User: Which surface of the Acetobacter cobalamin biosynthesis protein does this 93-residue minibinder cover?

Target: MKFYRTIAGLGWNSHATAEQAVHIVQEMMCHYGVVNLTCLAVPAFKTSRQLAGDVAARLDVPLCWVNDAELADIQPLCLTYSDVARRLTGFASVAEGCALVAAGAEAQLYGPGQKHGGIVCALAGGKKA

Starting binder: SEEAERLYDKFANHPEFRSAMQRFFAGYGNDEEIKPLGESFEDMLEDVVEAQKKGKSLDEILKIIEKFLQDNKDFFTKEEIKQLYNAMKKVVQ

Computed backbone of the complex, before any changes:
């Protein structure tokens, strides 16, 4: 299936750096043969604009903020799952959820989210914005 | 126990605690790495319930919470520990 939107979704903890995020995004793009990203999708509940902004600037892509309701609604489509996170927060997968929401119609993950340092990254494709 | 399950839900539904956990877990996804944290949290809840049944003071209950945070300090920054302690104290008061 051909995708017209390609999205990198990120989740991160307080130990994360912009270097870690850029590294895993670029590594996953290479692994899946993705040349261009439509945007970087991040959870709206993360108020650290510096990390998200720095990563987006380095990758030269716009940011897409995914709100809590969107993230909650998309969880059944995620490939990976954390029972502890789901029970304590309602979100089993933040990075995969963000990528899927931003990918839009007919969204599909390229694969499960991957962790590097304090970053989780997932790639998703969608047919239309 | 049933009491521990109710306490779990009380923590999970508390706005400050839930918000702190959302920020924390965003970087851990499906990683089995956090499973020991979840088990440690459940153990702490059973200890708090037992202390409450025995009529232990708030200070004694807060020491159980402090031990949980200390035992799991490698998961959190110092700032997160402070935020978590304050939120958890509000849940058990």
């Amino acid at each position: 299936m051909k995708f017209y939107r390609t999205i990198a979704g990120l989740g991160w903890n307080s130990h994360a750096t912009a270097e870690q995020a850029v590294h895993i995004v670029q590594e996953m793009m290479c692994h899946y043969g993705v040349v261009n990203l439509t945007c970087l999708a991040v959870p709206a509940f993360k108020t650290s604009r510096q990390l998200a902004g720095d990563v987006a600037a380095r990758l030269d892509v716009p940011l897409c903020w995914v709100n809590d309701a969107e993230l909650a609604d998309i969880q059944p489509l995620c490939l990976t799952y954390s029972d502890v996170a789901r029970r304590l927060t309602g979100f089993a997968s933040v990075a995969e959820g963000c990528a899927l929401v931003a990918a839009g119609a007919e969204a599909q993950l390229y694969g499960p989210g991957q962790k590097h340092g304090g970053i989780v990254c997932a790639l998703a494709g969608g047919k239309k914005a | 126990s049933e009491e521990a399950e109710r306490l779990y839900d009380k923590f999970a539904n508390h706005p400050e605690f839930r918000s702190a956990m959302q920020r924390f877990f965003a970087g851990y996804g499906n990683d089995e790495e956090i499973k020991p944290l979840g088990e440690s949290f459940e153990d702490m809840l059973e200890d708090v319930v037992e202390a409450q049944k025995k009529g232990k003071s708030l200070d004694e209950i807060l020491k159980i919470i402090e031990k949980f945070l200390q035992d799991n300090k490698d998961f959190f920054t110092k700032e997160e520990i402070k935020q978590l302690y304050n939120a958890m104290k509000k849940v058990v008061q």

Model: It covers a helix bearing target Val84, Arg87, Leu88 and Thr89, along with nearby loops and strands around Trp12, Lys46 and Lys115. All structures and outcomes here are computed, and none is confirmed by experiment. Each variant is compared with the template, the best binder design so far.

User: What does F41I do?

Model: Predicted affinity decreases. Phe41, in binder helix 3, rests against target Leu88. Isoleucine keeps that contact, though its smaller, branched side chain may fill the space less well. Binder Ala26 also loses touch with target Phe45.

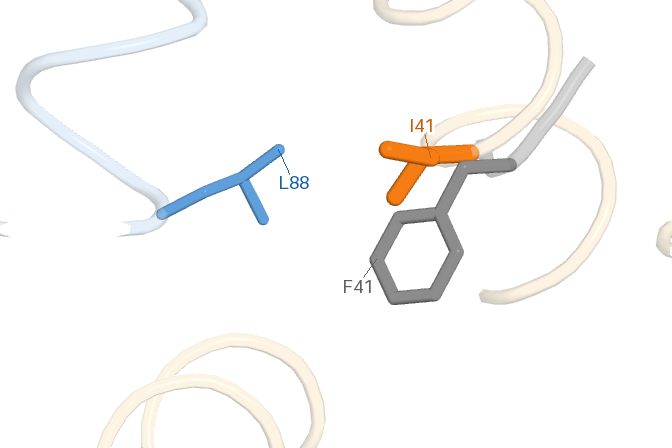
F41I is shown beside target Leu88, with the old side chain gray, the new one orange and the target blue. Dashes in these pictures mark polar contacts in a single prediction; the text goes by what most predictions agree on, which may be fewer bonds.

User: What about F25E?

Model: This variant ranks far worse. Phe25, in binder helix 2, lies against target Val84, Ala85, Leu88 and Thr89. With glutamate, the binder cannot be placed reliably, plausibly because burying a charge on this largely nonpolar patch is costly.

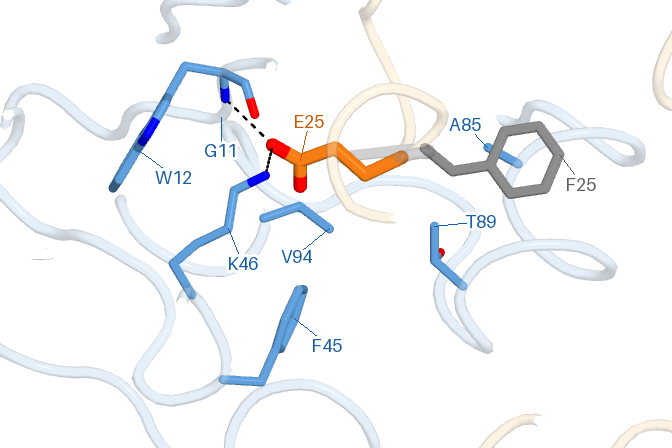
F25E is shown with target Gly11, Trp12, Phe45, Lys46, Ala85, Thr89 and Val94.

User: And G29I?

Model: Predicted affinity is essentially unchanged, so glycine stays. Gly29, in a binder loop, only grazes target Val120. Isoleucine settles against target Gln114, Lys115 and Val120, but the extra contact brings no evident benefit.

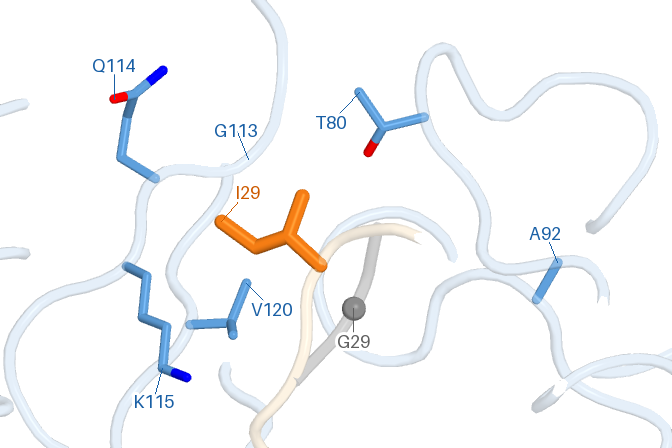
G29I appears among target Thr80, Ala92, Gly113, Gln114, Lys115 and Val120.

User: How does F25L fare?

Model: It is expected to be a stronger binder and becomes the template. Where phenylalanine presses against the target helix, leucine only brushes target Leu88 and Thr89, and binder Met21 loses its contact with that Leu88. The contacts do not explain the gain; perhaps leucine is easier to accommodate while remaining nonpolar.

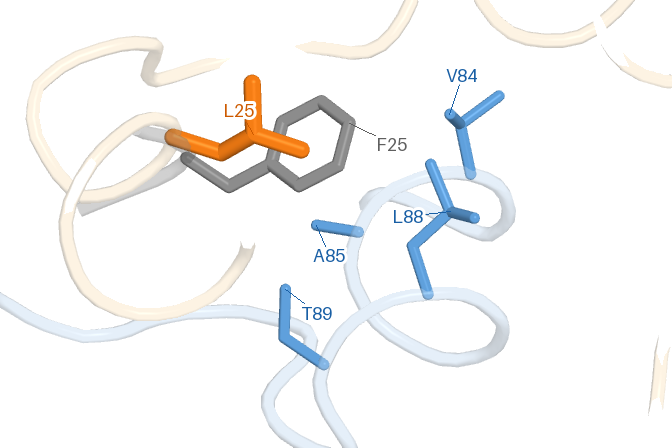
F25L is drawn with target Val84, Ala85, Leu88 and Thr89.

User: What happens with E80R?

Model: Predicted affinity decreases sharply. Glu80, in binder helix 5, hydrogen-bonds to target Ser14, whereas the arginine variant has no dependable bound arrangement. Arginine is longer, oppositely charged and a hydrogen-bond donor, so it probably cannot stand in for the accepting carboxylate.

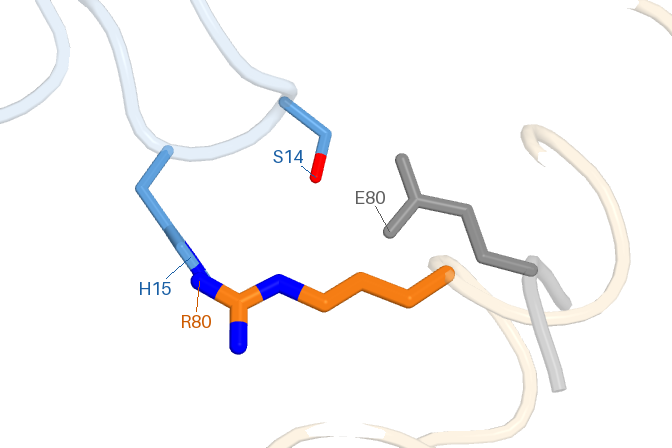
E80R is laid onto the template's pose near target Ser14 and His15.

User: And E5K?

Model: It ranks much worse. Glu5, in binder helix 1, forms a salt bridge with target Arg87, while lysine finds no lasting partner. Reversing the charge removes that attraction and may add repulsion.

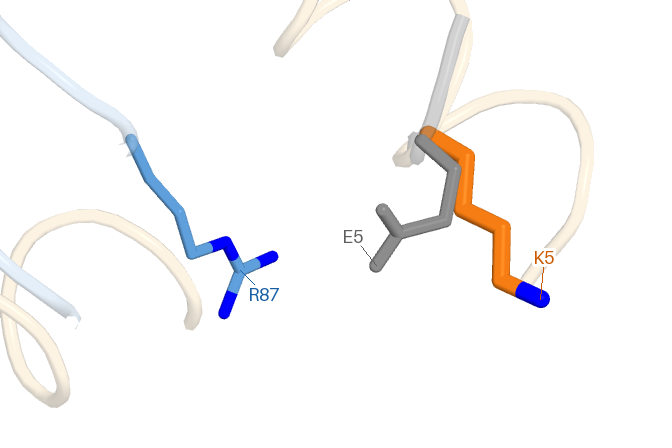
E5K is shown with target Arg87.

User: What does Y8M do?

Model: The variant is expected to be a much weaker binder. Tyr8, in binder helix 1, lies against target Arg87 and Leu88, and so does methionine. Binder Met21 even regains target Leu88, and binder Glu42 gains a salt bridge to target Arg87. These contacts leave the loss unexplained, although a flat, rigid ring may cover the site better than a flexible chain.

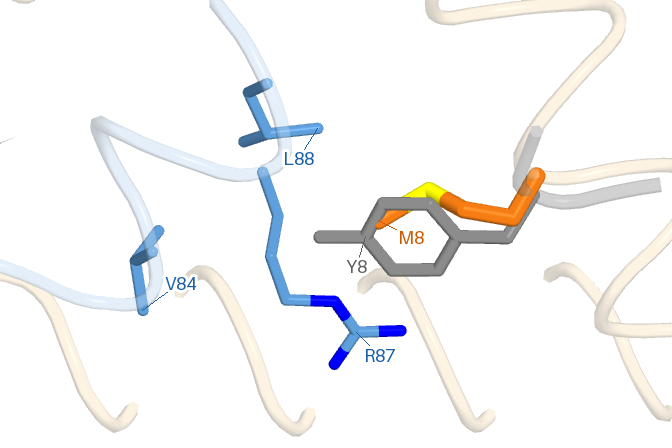
Y8M appears beside target Val84, Arg87 and Leu88.

User: How about F41E?

Model: Predicted affinity decreases greatly. Binder Phe41 covers target Leu88 in the template, but with glutamate the binder's placement becomes uncertain. Together with F41I, this suggests that the position prefers a large nonpolar side chain and tolerates a charge especially poorly.

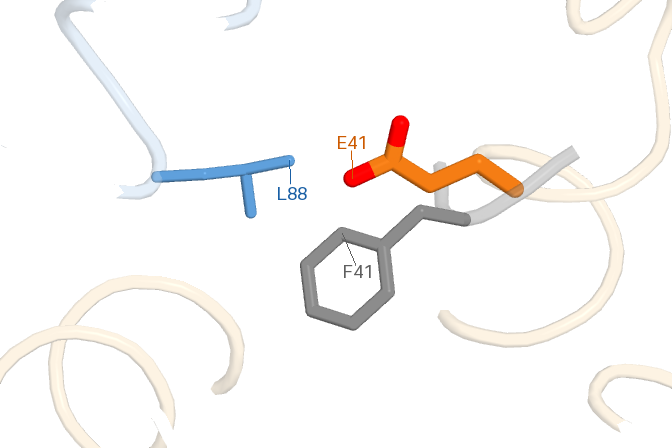
F41E is superimposed on the template's pose beside target Leu88.

User: What is the effect of L25V?

Model: It ranks worse. Binder Leu25 lightly touches target Leu88 and Thr89, while valine makes no consistent contact. Binder Met21 regains target Leu88, and binder Ala26 adds a backbone hydrogen bond to target Lys46 and contact with target Thr89, without making up the difference. Valine may be too short, and its branching near the backbone suits helices less well.

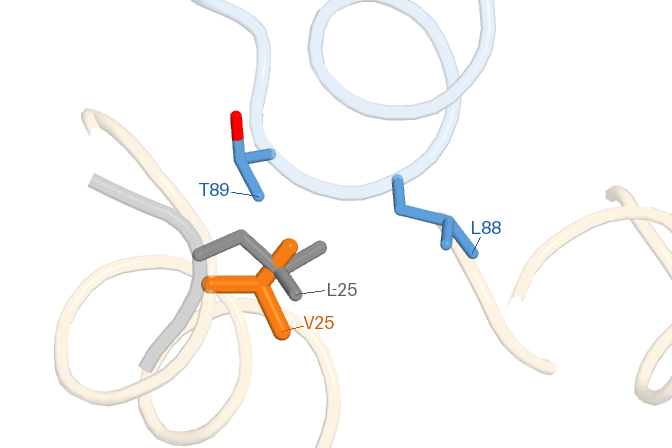
L25V is shown with target Leu88 and Thr89.

User: What about N30Q/D31F?

Model: Predicted affinity decreases. In the binder loop, Asn30 skims target Ser82, whereas glutamine hydrogen-bonds to target Ser93 and meets Val120. In binder helix 3, Asp31 hydrogen-bonds to target Ser82 and the Asp83 backbone; phenylalanine instead lies against target Gly113, Gln114, Lys115 and Val120. Binder Met21 and Ala26 gain the same contacts as with L25V. Losing aspartate's hydrogen bonds may be the cost, but the two changes cannot be judged separately.

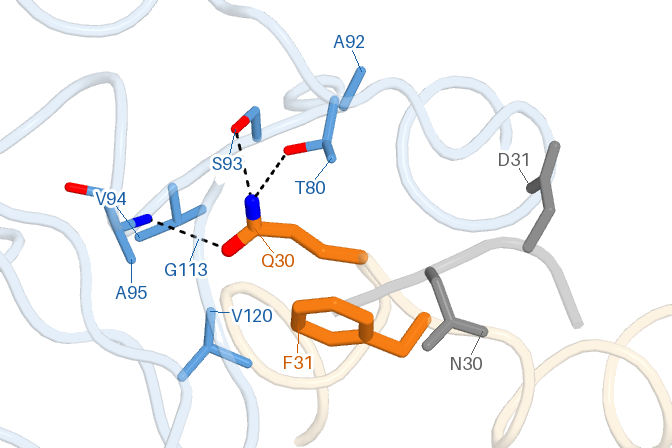
N30Q/D31F is drawn with target Thr80, Ala92, Ser93, Val94, Ala95, Gly113 and Val120.

User: And F17L?

Model: A much weaker binder is expected. Phe17, in binder helix 2, reaches target Leu88, but leucine holds no stable contact. Binder Tyr8 and Arg18 also stop packing against target Leu88 and Thr89, respectively. New contacts, including binder Leu37 with target Leu88 and binder Glu42 with target Arg87, do not compensate. The ring may support its neighbours as well as touching the target.

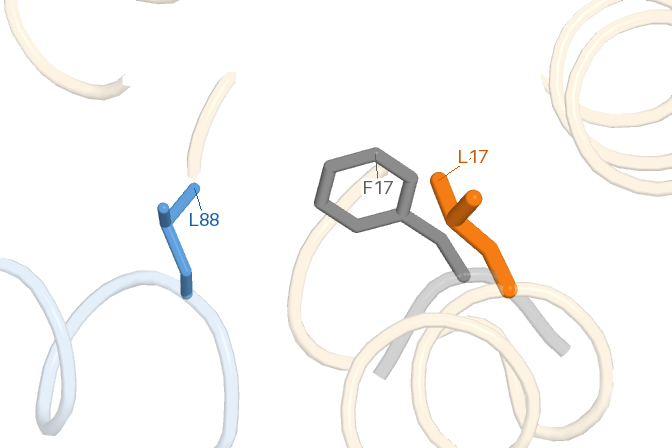
F17L appears next to target Leu88.

User: How does G29K do?

Model: This one ranks worse. Binder Gly29 grazes target Thr80 and Val120, and lysine adds only glancing contact with target Gly113 and Gln114. It may bring a charge toward the surface without a partner to repay the loss of surrounding water.

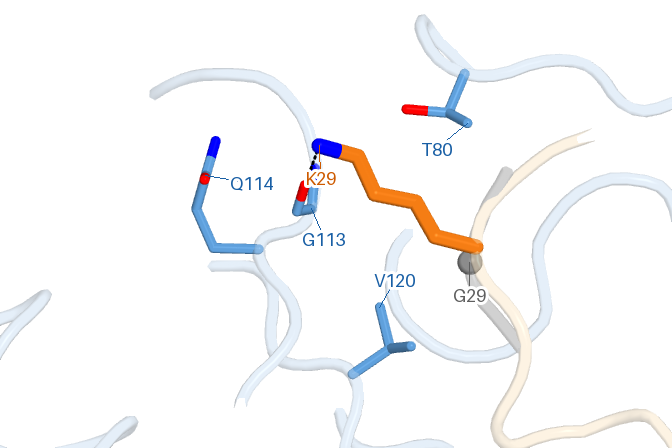
G29K is shown with target Thr80, Gly113, Gln114 and Val120.

User: What does Q22N do?

Model: Predicted affinity decreases steeply. Gln22, in binder helix 2, fits against target Phe45, Thr89 and Phe91 and hydrogen-bonds to the Thr89 backbone. Asparagine keeps all of this, and binder Glu42 gains a salt bridge to target Arg87, so the contacts offer no explanation. The shorter side chain might reach the same partners with poorer geometry.

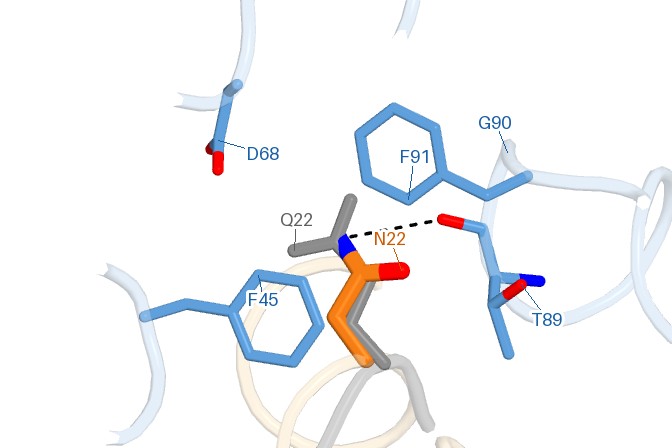
Q22N is drawn among target Phe45, Asp68, Thr89, Gly90 and Phe91.

User: And R23F?

Model: It ranks about level with the template and is not carried forward. Arg23, in binder helix 2, touches target Thr47 and hydrogen-bonds through its backbone to target Lys46. Phenylalanine keeps that bond and leans on target Phe45, Lys46 and Arg49 instead, apparently an even trade.

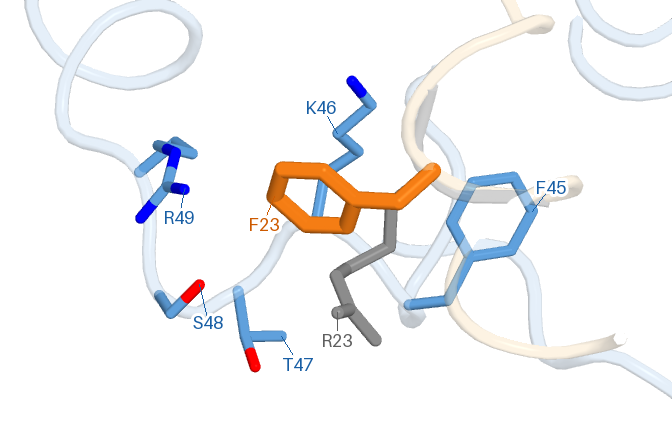
R23F appears with target Phe45, Lys46, Thr47, Ser48 and Arg49.

User: What happens with R23D/G29L?

Model: Predicted affinity increases, and both changes join F25L in the template. Binder Asp23 keeps the backbone bond, adding a salt bridge to target Lys46 and hydrogen bonds to the side chain and backbone of target Thr47. Binder Leu29 nestles against target Thr80, Gly113 and Val120, where glycine makes little contact. Aspartate plausibly suits the positively charged target loop better than arginine, but neither change appears alone, so neither can take the credit.

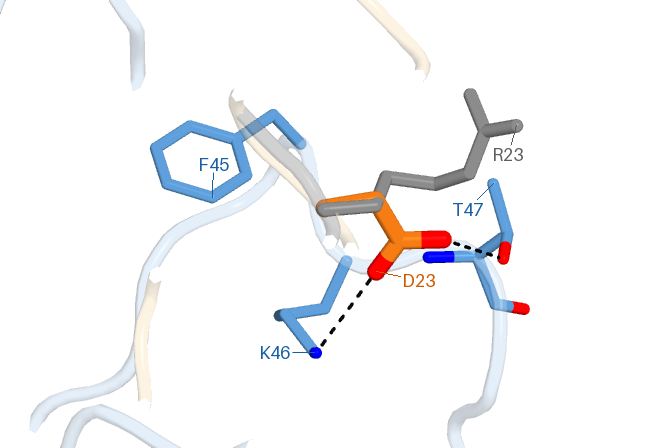
R23D is shown with target Phe45, Lys46 and Thr47.

User: How about F24I?

Model: It ranks better and becomes the template. At this position in binder helix 2, both side chains scarcely reach target Asn13. The neighbouring binder Leu25, however, now sits firmly against target Leu88 and Thr89, which suggests an indirect benefit through how the helix settles.

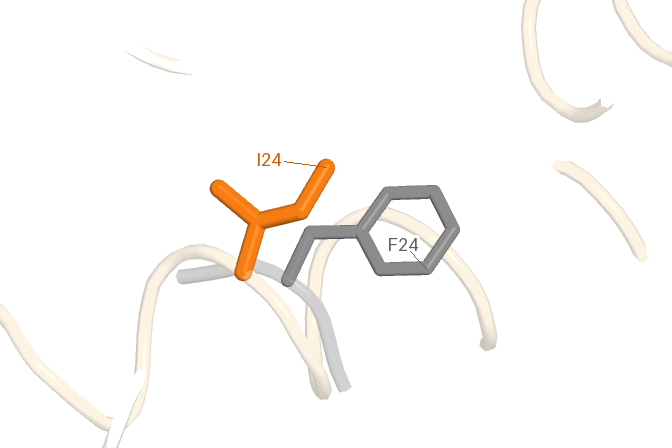
F24I is shown with no target residue near enough to draw.

User: Which design is best overall?

Model: The one carrying R23D/F24I/F25L/G29L, which ranks far better than the start and has a confidently predicted interface.

Its sequence is: SEEAERLYDKFANHPEFRSAMQDILAGYLNDEEIKPLGESFEDMLEDVVEAQKKGKSLDEILKIIEKFLQDNKDFFTKEEIKQLYNAMKKVVQ

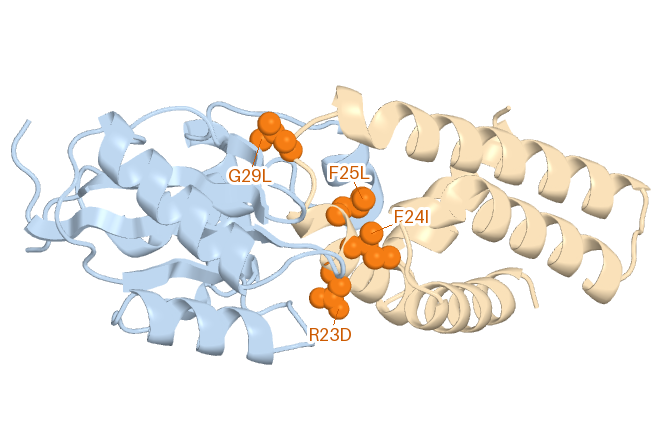
The whole final complex shows the target in pale blue and the binder in pale orange, with side chains that differ from the start as orange spheres.

User: What does this target want from a binder?

Model: The predictions favor aromatic binder residues Tyr8, Phe17 and Phe41 around target Leu88. In binder helix 2, they favor glutamine's reach at 22, a medium-sized nonpolar leucine at 25, and isoleucine over phenylalanine at 24.

Around that core, they favor acidic binder residues: Glu5 facing target Arg87, and Glu80 facing target Ser14. Binder Asp23 near target Lys46 and Thr47, binder Leu29 near target Val120, and binder Asp31 near target Ser82 also look suitable, though that evidence comes from paired changes.

They disfavor negative charge at binder positions 25 and 41, positive charge at 5, 29 and 80, loss of the rings at 8, 17 and 41, and shortening Gln22 or Leu25. Extra contact alone does not reliably increase predicted affinity.